# Edits to a helical minibinder against a Bacillota glyoxalase

The starting design was a 90-residue minibinder with three helices, the first two of which lay against a mostly helical patch of a glyoxalase from Bacillota.

Target sequence, possibly one domain of the protein: MKYAGTLLVVRDISRARTLYEGLLGCVVGMDLGVHVAYKNGISLQEESSWLSFIDERATNIAYGGNDAELYFEEHEIESFCVRLRVFDVEMIHDLKEQSWGQRVVRFYDRDKHIIEVGEHMGDVTRSLFCAGLSRAEAAKRIGVPEEMLDVFLNSD

Starting binder sequence: RRRFDFDDDDDGFLSRFLDVVDDLADEFENADDDDLETIANDFQALLHLKPYLREEADDDDDAEFFDELISEVLRYYRQAQAAIARREQQ

The two are predicted to dock like this:
């Protein structure tokens, strides 16, 4: 079994693309018009074309369930928040530091899908080291095994 | 320092961009040397939006106004980078 991606149904693909490509930096891998696949594994499907795949019952699409999120990491979280203001999205909460030392922001995309953008965990790890924490102390603060810090530090 | 006063509907993309530029310009005017990298990064973040937002201009006047705003952001970015360079030489 191979995981091959996640599809999001959107009302207006041009409007959704501006957010996913302009705000979130997603890189197009394949553009089929009413379907766009990004290189990161996210794809967008325009609502009208999606109905034919799921038996064309208009009652089968419900936005705003709040039961899933997309998670992104950002190296320059404050500059991301500057870009975010330009897009005037519906905020869930402003930039907020979590107990594990990562700052995150949550908002809705144009179709009420939850987006979380957090500080890159390698950057969080390096910040804890600069603050004087040992590997064991940093791992305990973040709430992960010590070897997971190497995964964070070696990620792009 | 230049401020643009765009008196229109508040729901326009261009109006939101202008508001952010004005806020950043105020922050830069009051910035300490320790804030300069953050200020430069914030202006650069706005410059990265240019290709995505230029196409949303409704007409030639809005497109020209957006180009002026981008030119102003570029000037602020260059000033912030110049201030960083002067600090690093001391």
């Amino acid at each position: 079994m191979k995981y091959a991606g996640t599809l999001l149904v959107v009302r207006d693909i041009s409007r959704a693309r501006t957010l996913y490509e302009g705000l979130l930096g997603c890189v197009v891998g394949m553009d089929l018009g009413v379907h766009v696949a990004y290189k990161n594994g996210i794809s967008l499907q325009e609502e009208s074309s999606w109905l034919s795949f799921i038996d064309e019952r208009a009652t089968n699409i419900a936005y705003g369930g709040n039961d899933a999120e997309l998670y992104f990491e950002e190296h320059e979280i404050e500059s991301f928040c500057v870009r975010l203001r330009v897009f005037d999205v519906e905020m869930i909460h402003d930039l907020k530091e979590q107990s594990w030392g990562q700052r995150v922001v949550r908002f809705y995309d144009r179709d009420k899908h939850i987006i979380e953008v957090g500080e890159h965990m390698g950057d969080v790890t390096r910040s804890l080291f600069c603050a004087g924490l040992s590997r064991a102390e940093a791992a305990k603060r973040i709430g992960v095994p010590e070897e997971m810090l190497d995964v964070f530090l070696n990620s792009d | 320092r230049r401020r643009f006063d765009f008196d229109d509907d508040d729901d326009g993309f261009l109006s939101r961009f202008l508001d952010v530029v004005d806020d950043l310009a105020d922050e830069f005017e009051n910035a300490d040397d320790d804030d300069l990298e953050t200020i430069a990064n914030d202006f650069q973040a706005l410059l990265h939006l240019k290709p995505y937002l230029r196409e949303e201009a409704d007409d030639d006047d809005d497109a020209e106004f957006f180009d002026e705003l981008i030119s102003e952001v570029l000037r602020y970015y260059r000033q912030a980078q110049a201030a960083i360079a002067r600090r690093e030489q001391q």

On binder helix 1, F17, V20 and L24 covered a surface formed by target V82, R85 and V86, while R16 leaned on target D88 and D23 formed a salt bridge with target R85. On helix 2, D42, A45, L46 and L49 followed the target helix from S79 to F87, and Y52 reached across to target E21 and G22. All structures and binding outcomes described here were predicted by computation, and none came from an assay.

## Trial 1: A45S

Binder A45, on helix 2, rested against target R83. Its replacement by serine was predicted to strengthen binding, and the variant became the current lead. S45 stayed against R83, hydrogen-bonded to it, and also reached target S79, bonding to its backbone. The added hydroxyl probably helped by engaging nearby polar groups with little extra bulk.

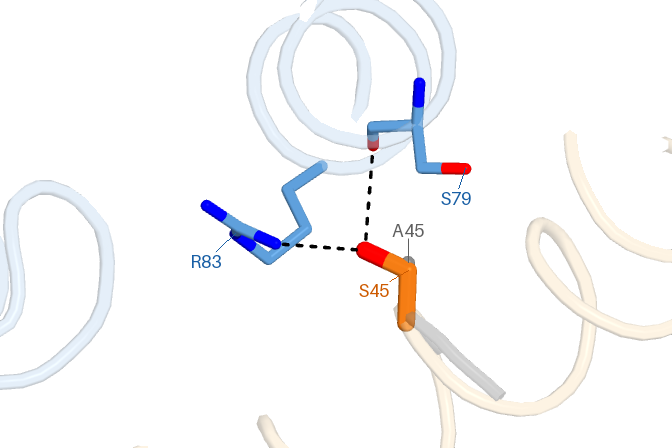
A45S is shown with target S79 and R83, with the old side chain in gray, the new one in orange and target residues in blue. The close-ups each come from a single predicted structure, whose polar contacts are dashed; the description keeps to bonds found in a majority of the models.

## Trial 2: D42S

Serine replaced binder D42, a helix 2 residue that hydrogen-bonded to target S79 and touched V82. The edit was expected to enhance affinity and was carried forward. S42 kept both interactions, settled against S79 and added a backbone hydrogen bond to it. Elsewhere, binder T38 met target E78, binder N41 hydrogen-bonded to target E76, and binder Y52 reached target T18. A smaller, uncharged residue may have let the helix seat more closely beside the acidic E76 and E78.

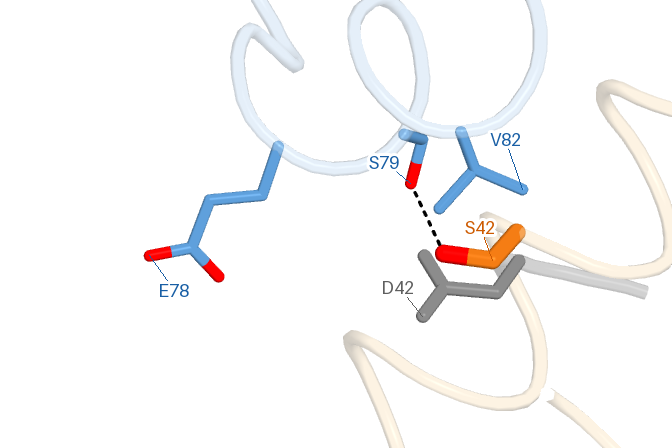
D42S is shown with target E78, S79 and V82.

## Trial 3: D9G

Binder D9, a loop residue without lasting target contact, was changed to glycine. This was predicted to be neutral, so the current lead was retained. G9 also stayed clear of the target, suggesting that charge and flexibility here mattered little.

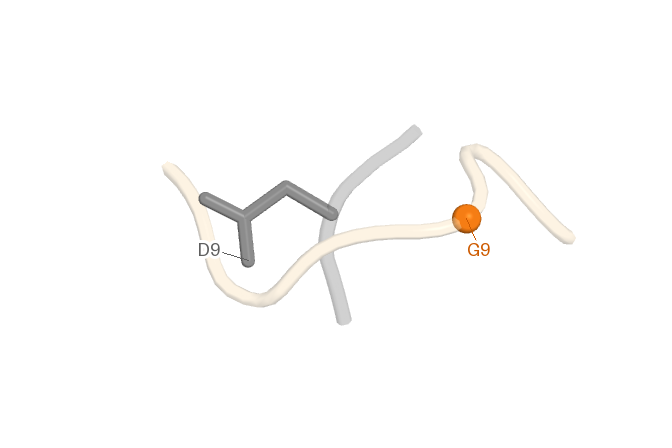
D9G is shown with the old binder superimposed on the new pose and no target residue near enough to draw.

## Trial 4: D34S

On helix 2, binder D34 lay outside the interface. A serine there was predicted to be harmless but offered no gain, and it was not kept. S34 found no target partner, which probably explains the lack of effect.

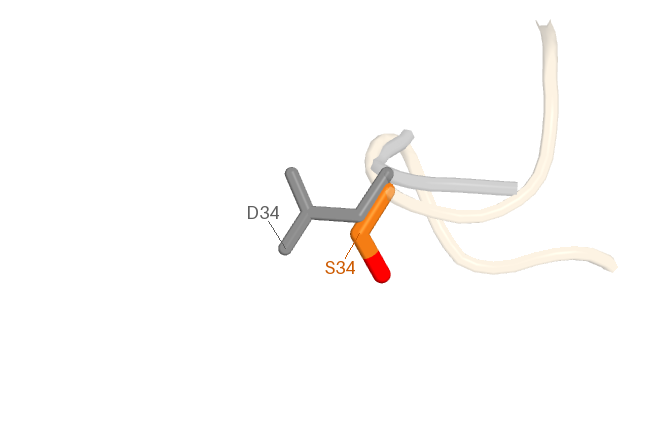
D34S is shown with no target residue within drawing range.

## Trial 5: N41S/I84V

Two binder side chains were shortened: N41 on helix 2, which hydrogen-bonded to target E76, and I84 on helix 3, which had no regular target contact. Affinity was expected to remain about the same, and the current lead stood. S41 only grazed target E76 and S79, and V84 remained off the interface. Binder T38 gained a hydrogen bond to target E78, possibly offsetting the one lost.

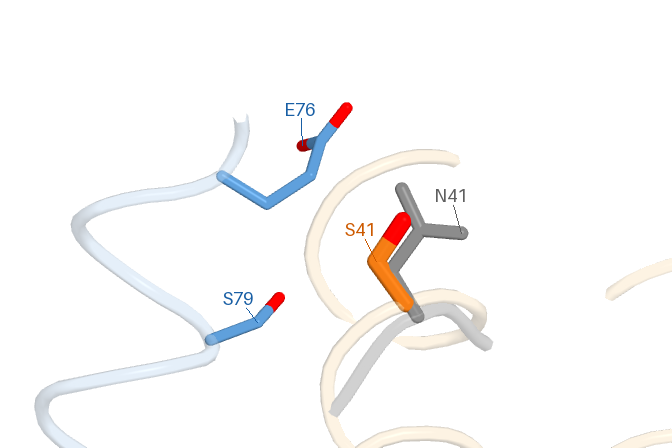
N41S is shown beside target E76 and S79.

## Trial 6: K50E/Y52F

Both edits fell on binder helix 2, where K50 had no persistent target partner and Y52 lay against target T18, E21 and G22. Together they were predicted to be beneficial, and both entered the current lead. F52 touched the same residues as the tyrosine had, and E50 stayed out of contact, so the contacts did not explain the gain. Removing the hydroxyl may have eased burial of the ring, or the charge reversal may have acted indirectly, but neither edit was tried alone.

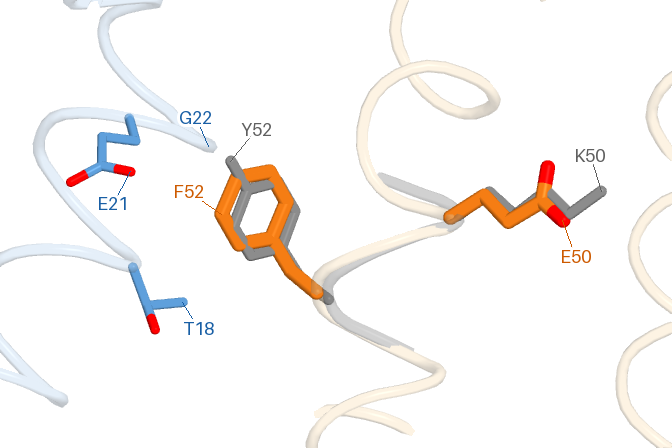
Y52F and K50E are shown with target T18, E21 and G22.

## Trial 7: N41S

Binder N41, which touched and hydrogen-bonded to target E76, was again changed to serine, this time alone. The predicted effect was neutral, and the asparagine was retained. S41 once more only brushed target E76 and S79, implying that the hydrogen bond contributed little.

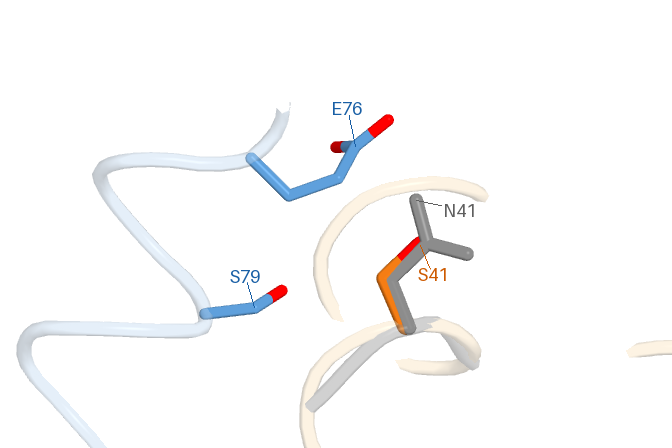
The single edit N41S is shown with target E76 and S79.

## Trial 8: A63L

Leucine replaced binder A63, a helix 3 residue that did not engage the target. Binding was predicted to be essentially unchanged, and the edit was set aside. L63 made no lasting contact either, so its larger hydrophobic surface apparently went unused at the interface.

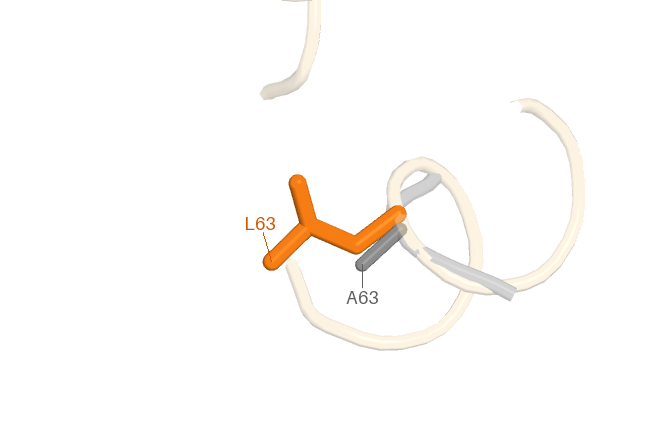
A63L is shown with no target residue close enough to appear.

## Trial 9: F13Y/V20W

In the current lead, binder F13 lay against target V86 and F87, and binder V20 against target V82, R85 and V86. These helix 1 residues became tyrosine and tryptophan, respectively. The pair was predicted to destabilize the complex severely and was rejected. The variant could not be placed reliably on the target, leaving its contacts unknown. Tryptophan may have been too large for the valine's space, or the tyrosine hydroxyl may have been costly to bury against nonpolar residues. The trial did not separate these possibilities.

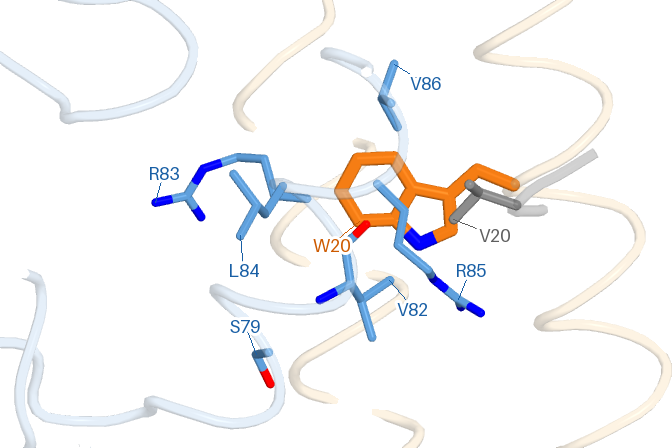
V20W is shown with the variant superimposed on the earlier design's pose, near target residues including V82, R85 and V86.

## Trial 10: T38V

Binder T38, on helix 2, touched and hydrogen-bonded to target E78 and made a backbone hydrogen bond to target S79. Exchanging it for valine was predicted to be neutral, and the current lead did not change. V38 lost the hydrogen bond to E78 but kept the other interactions. Because valine resembles threonine without its hydroxyl, shape appeared to matter more than polarity here.

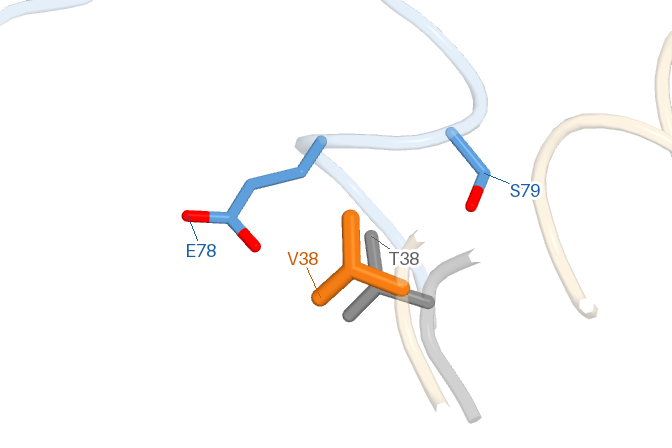
T38V is shown with target E78 and S79.

## Trial 11: F4Y/T38V

The same edit of binder T38, beside target E78 and S79, was paired with tyrosine at binder F4, a loop position outside the interface. The combination was expected neither to enhance nor to reduce affinity and was not adopted. V38 behaved as before, and Y4 found no target partner, consistent with both edits having little effect.

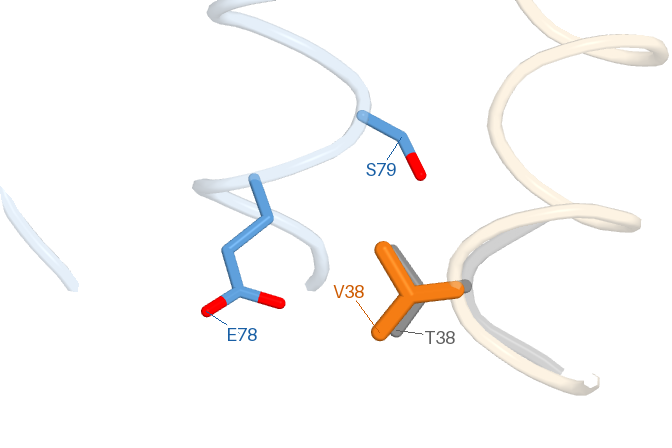
T38V from the F4Y/T38V variant is shown with target E78 and S79.

## Trial 12: D58T

Threonine replaced binder D58, a loop residue with no sustained target contact. The edit was predicted to be harmless without being helpful, and the current lead was kept. T58 likewise stayed off the target, so the lost charge probably had little bearing on the interface.

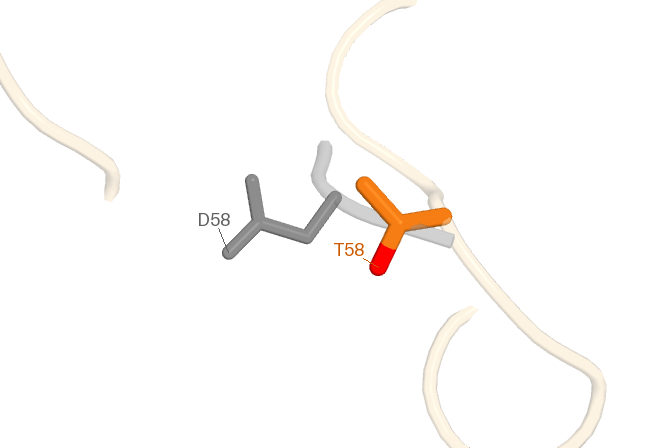
D58T is shown with no target residue near enough to include.

## Trial 13: L49K

Binder L49, on helix 2, nestled among target G22, R83, V86 and F87. Lysine at this position was predicted to be strongly deleterious and was discarded. No dependable bound arrangement emerged. The leucine had occupied a largely nonpolar site between two target helices, where a positive charge would probably be costly to bury and might also be repelled by R83.

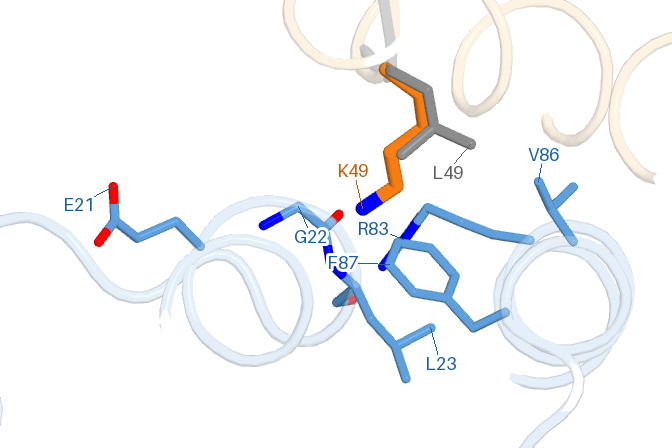
L49K is shown with the variant overlaid on the earlier design's pose, among target residues including G22, R83, V86 and F87.

## Trial 14: T38V/H48D/E64R

Valine again replaced binder T38, next to target E78 and S79, alongside edits at H48 on helix 2 and E64 on helix 3, neither of which consistently touched the target. This combination was predicted to stabilize the complex and became the current lead. D48 formed a new salt bridge with target R83, V38 made the same contacts as in earlier trials, and R64 stayed off the interface. Since T38V alone had been neutral, the salt bridge was the most plausible source of the gain, although H48D was not isolated and the other edits may have contributed.

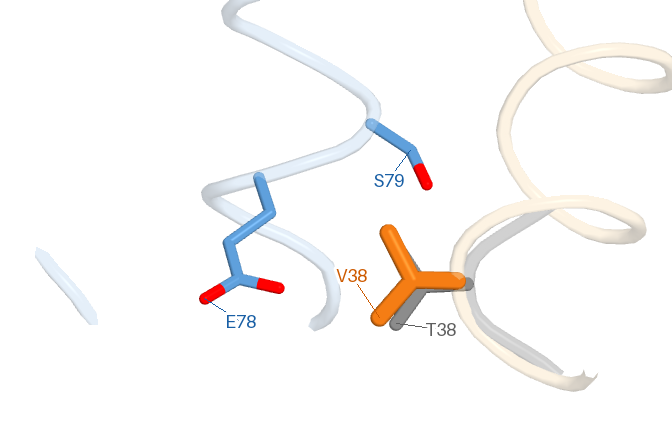
T38V from the T38V/H48D/E64R variant is shown with target E78 and S79.

## Trial 15: F13M/L49F

Binder F13 and L49 both touched target V86 and F87, with L49 also reaching G22 and R83. Changing them to methionine and phenylalanine, respectively, was expected to reduce affinity sharply, and neither edit was kept. M13 held on to F87 but lost V86, while F49 lost R83 and retained its other neighbors. Farther along helix 2, binder V38 lost its backbone hydrogen bond to target S79, and binder S42 no longer sat snugly against that residue. The bulkier F49 may have displaced the helix, and methionine may have covered the nonpolar patch less well, but the loss could not be assigned to either edit alone.

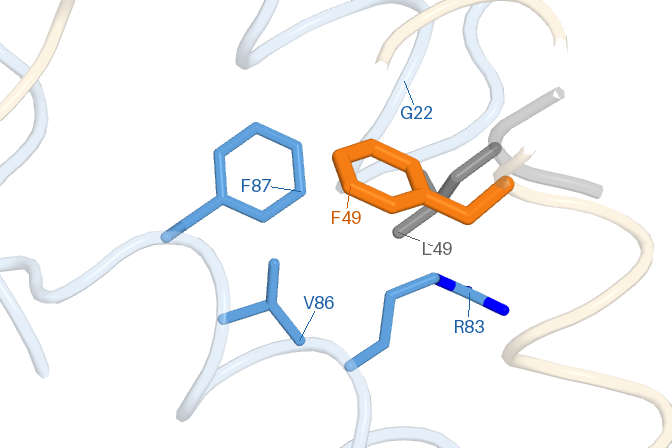
L49F is shown with target G22, R83, V86 and F87.

## The final design: T38V/D42S/A45S/H48D/K50E/Y52F/E64R

The best design overall came from trial 14 and also carried the edits from trials 1, 2 and 6. It was predicted to bind far more strongly than the starting design, and its interface was modelled with confidence.

Final binder sequence: RRRFDFDDDDDGFLSRFLDVVDDLADEFENADDDDLEVIANSFQSLLDLEPFLREEADDDDDARFFDELISEVLRYYRQAQAAIARREQQ

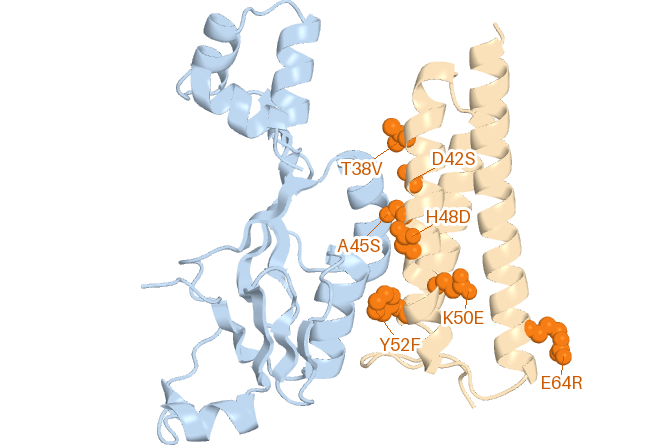
The whole final complex is shown with the target in pale blue, the binder in pale orange and the side chains that differ from the start as orange spheres.

The predictions favored a binder that covered target V82, V86 and F87 with well-fitted hydrophobic side chains: F13, F17 and V20 on helix 1, and L46 and L49 on helix 2. An aromatic ring at binder position 52 extended this surface to target T18, E21 and G22 and needed no hydroxyl. The clearest gains came from serines at binder positions 42 and 45, where small hydrogen-bonding side chains suited target S79 and R83. Acidic residues at binder positions 23 and 48 paired with target R85 and R83, respectively, although their separate contributions were not tested.

Binder position 38 accepted threonine or valine, position 41 accepted asparagine or serine, and edits confined to positions off the interface made little difference. The predictions argued against lysine at binder position 49 and against the pairs F13Y/V20W and F13M/L49F, favoring a hydrophobic center that kept its original shape and gained no charge.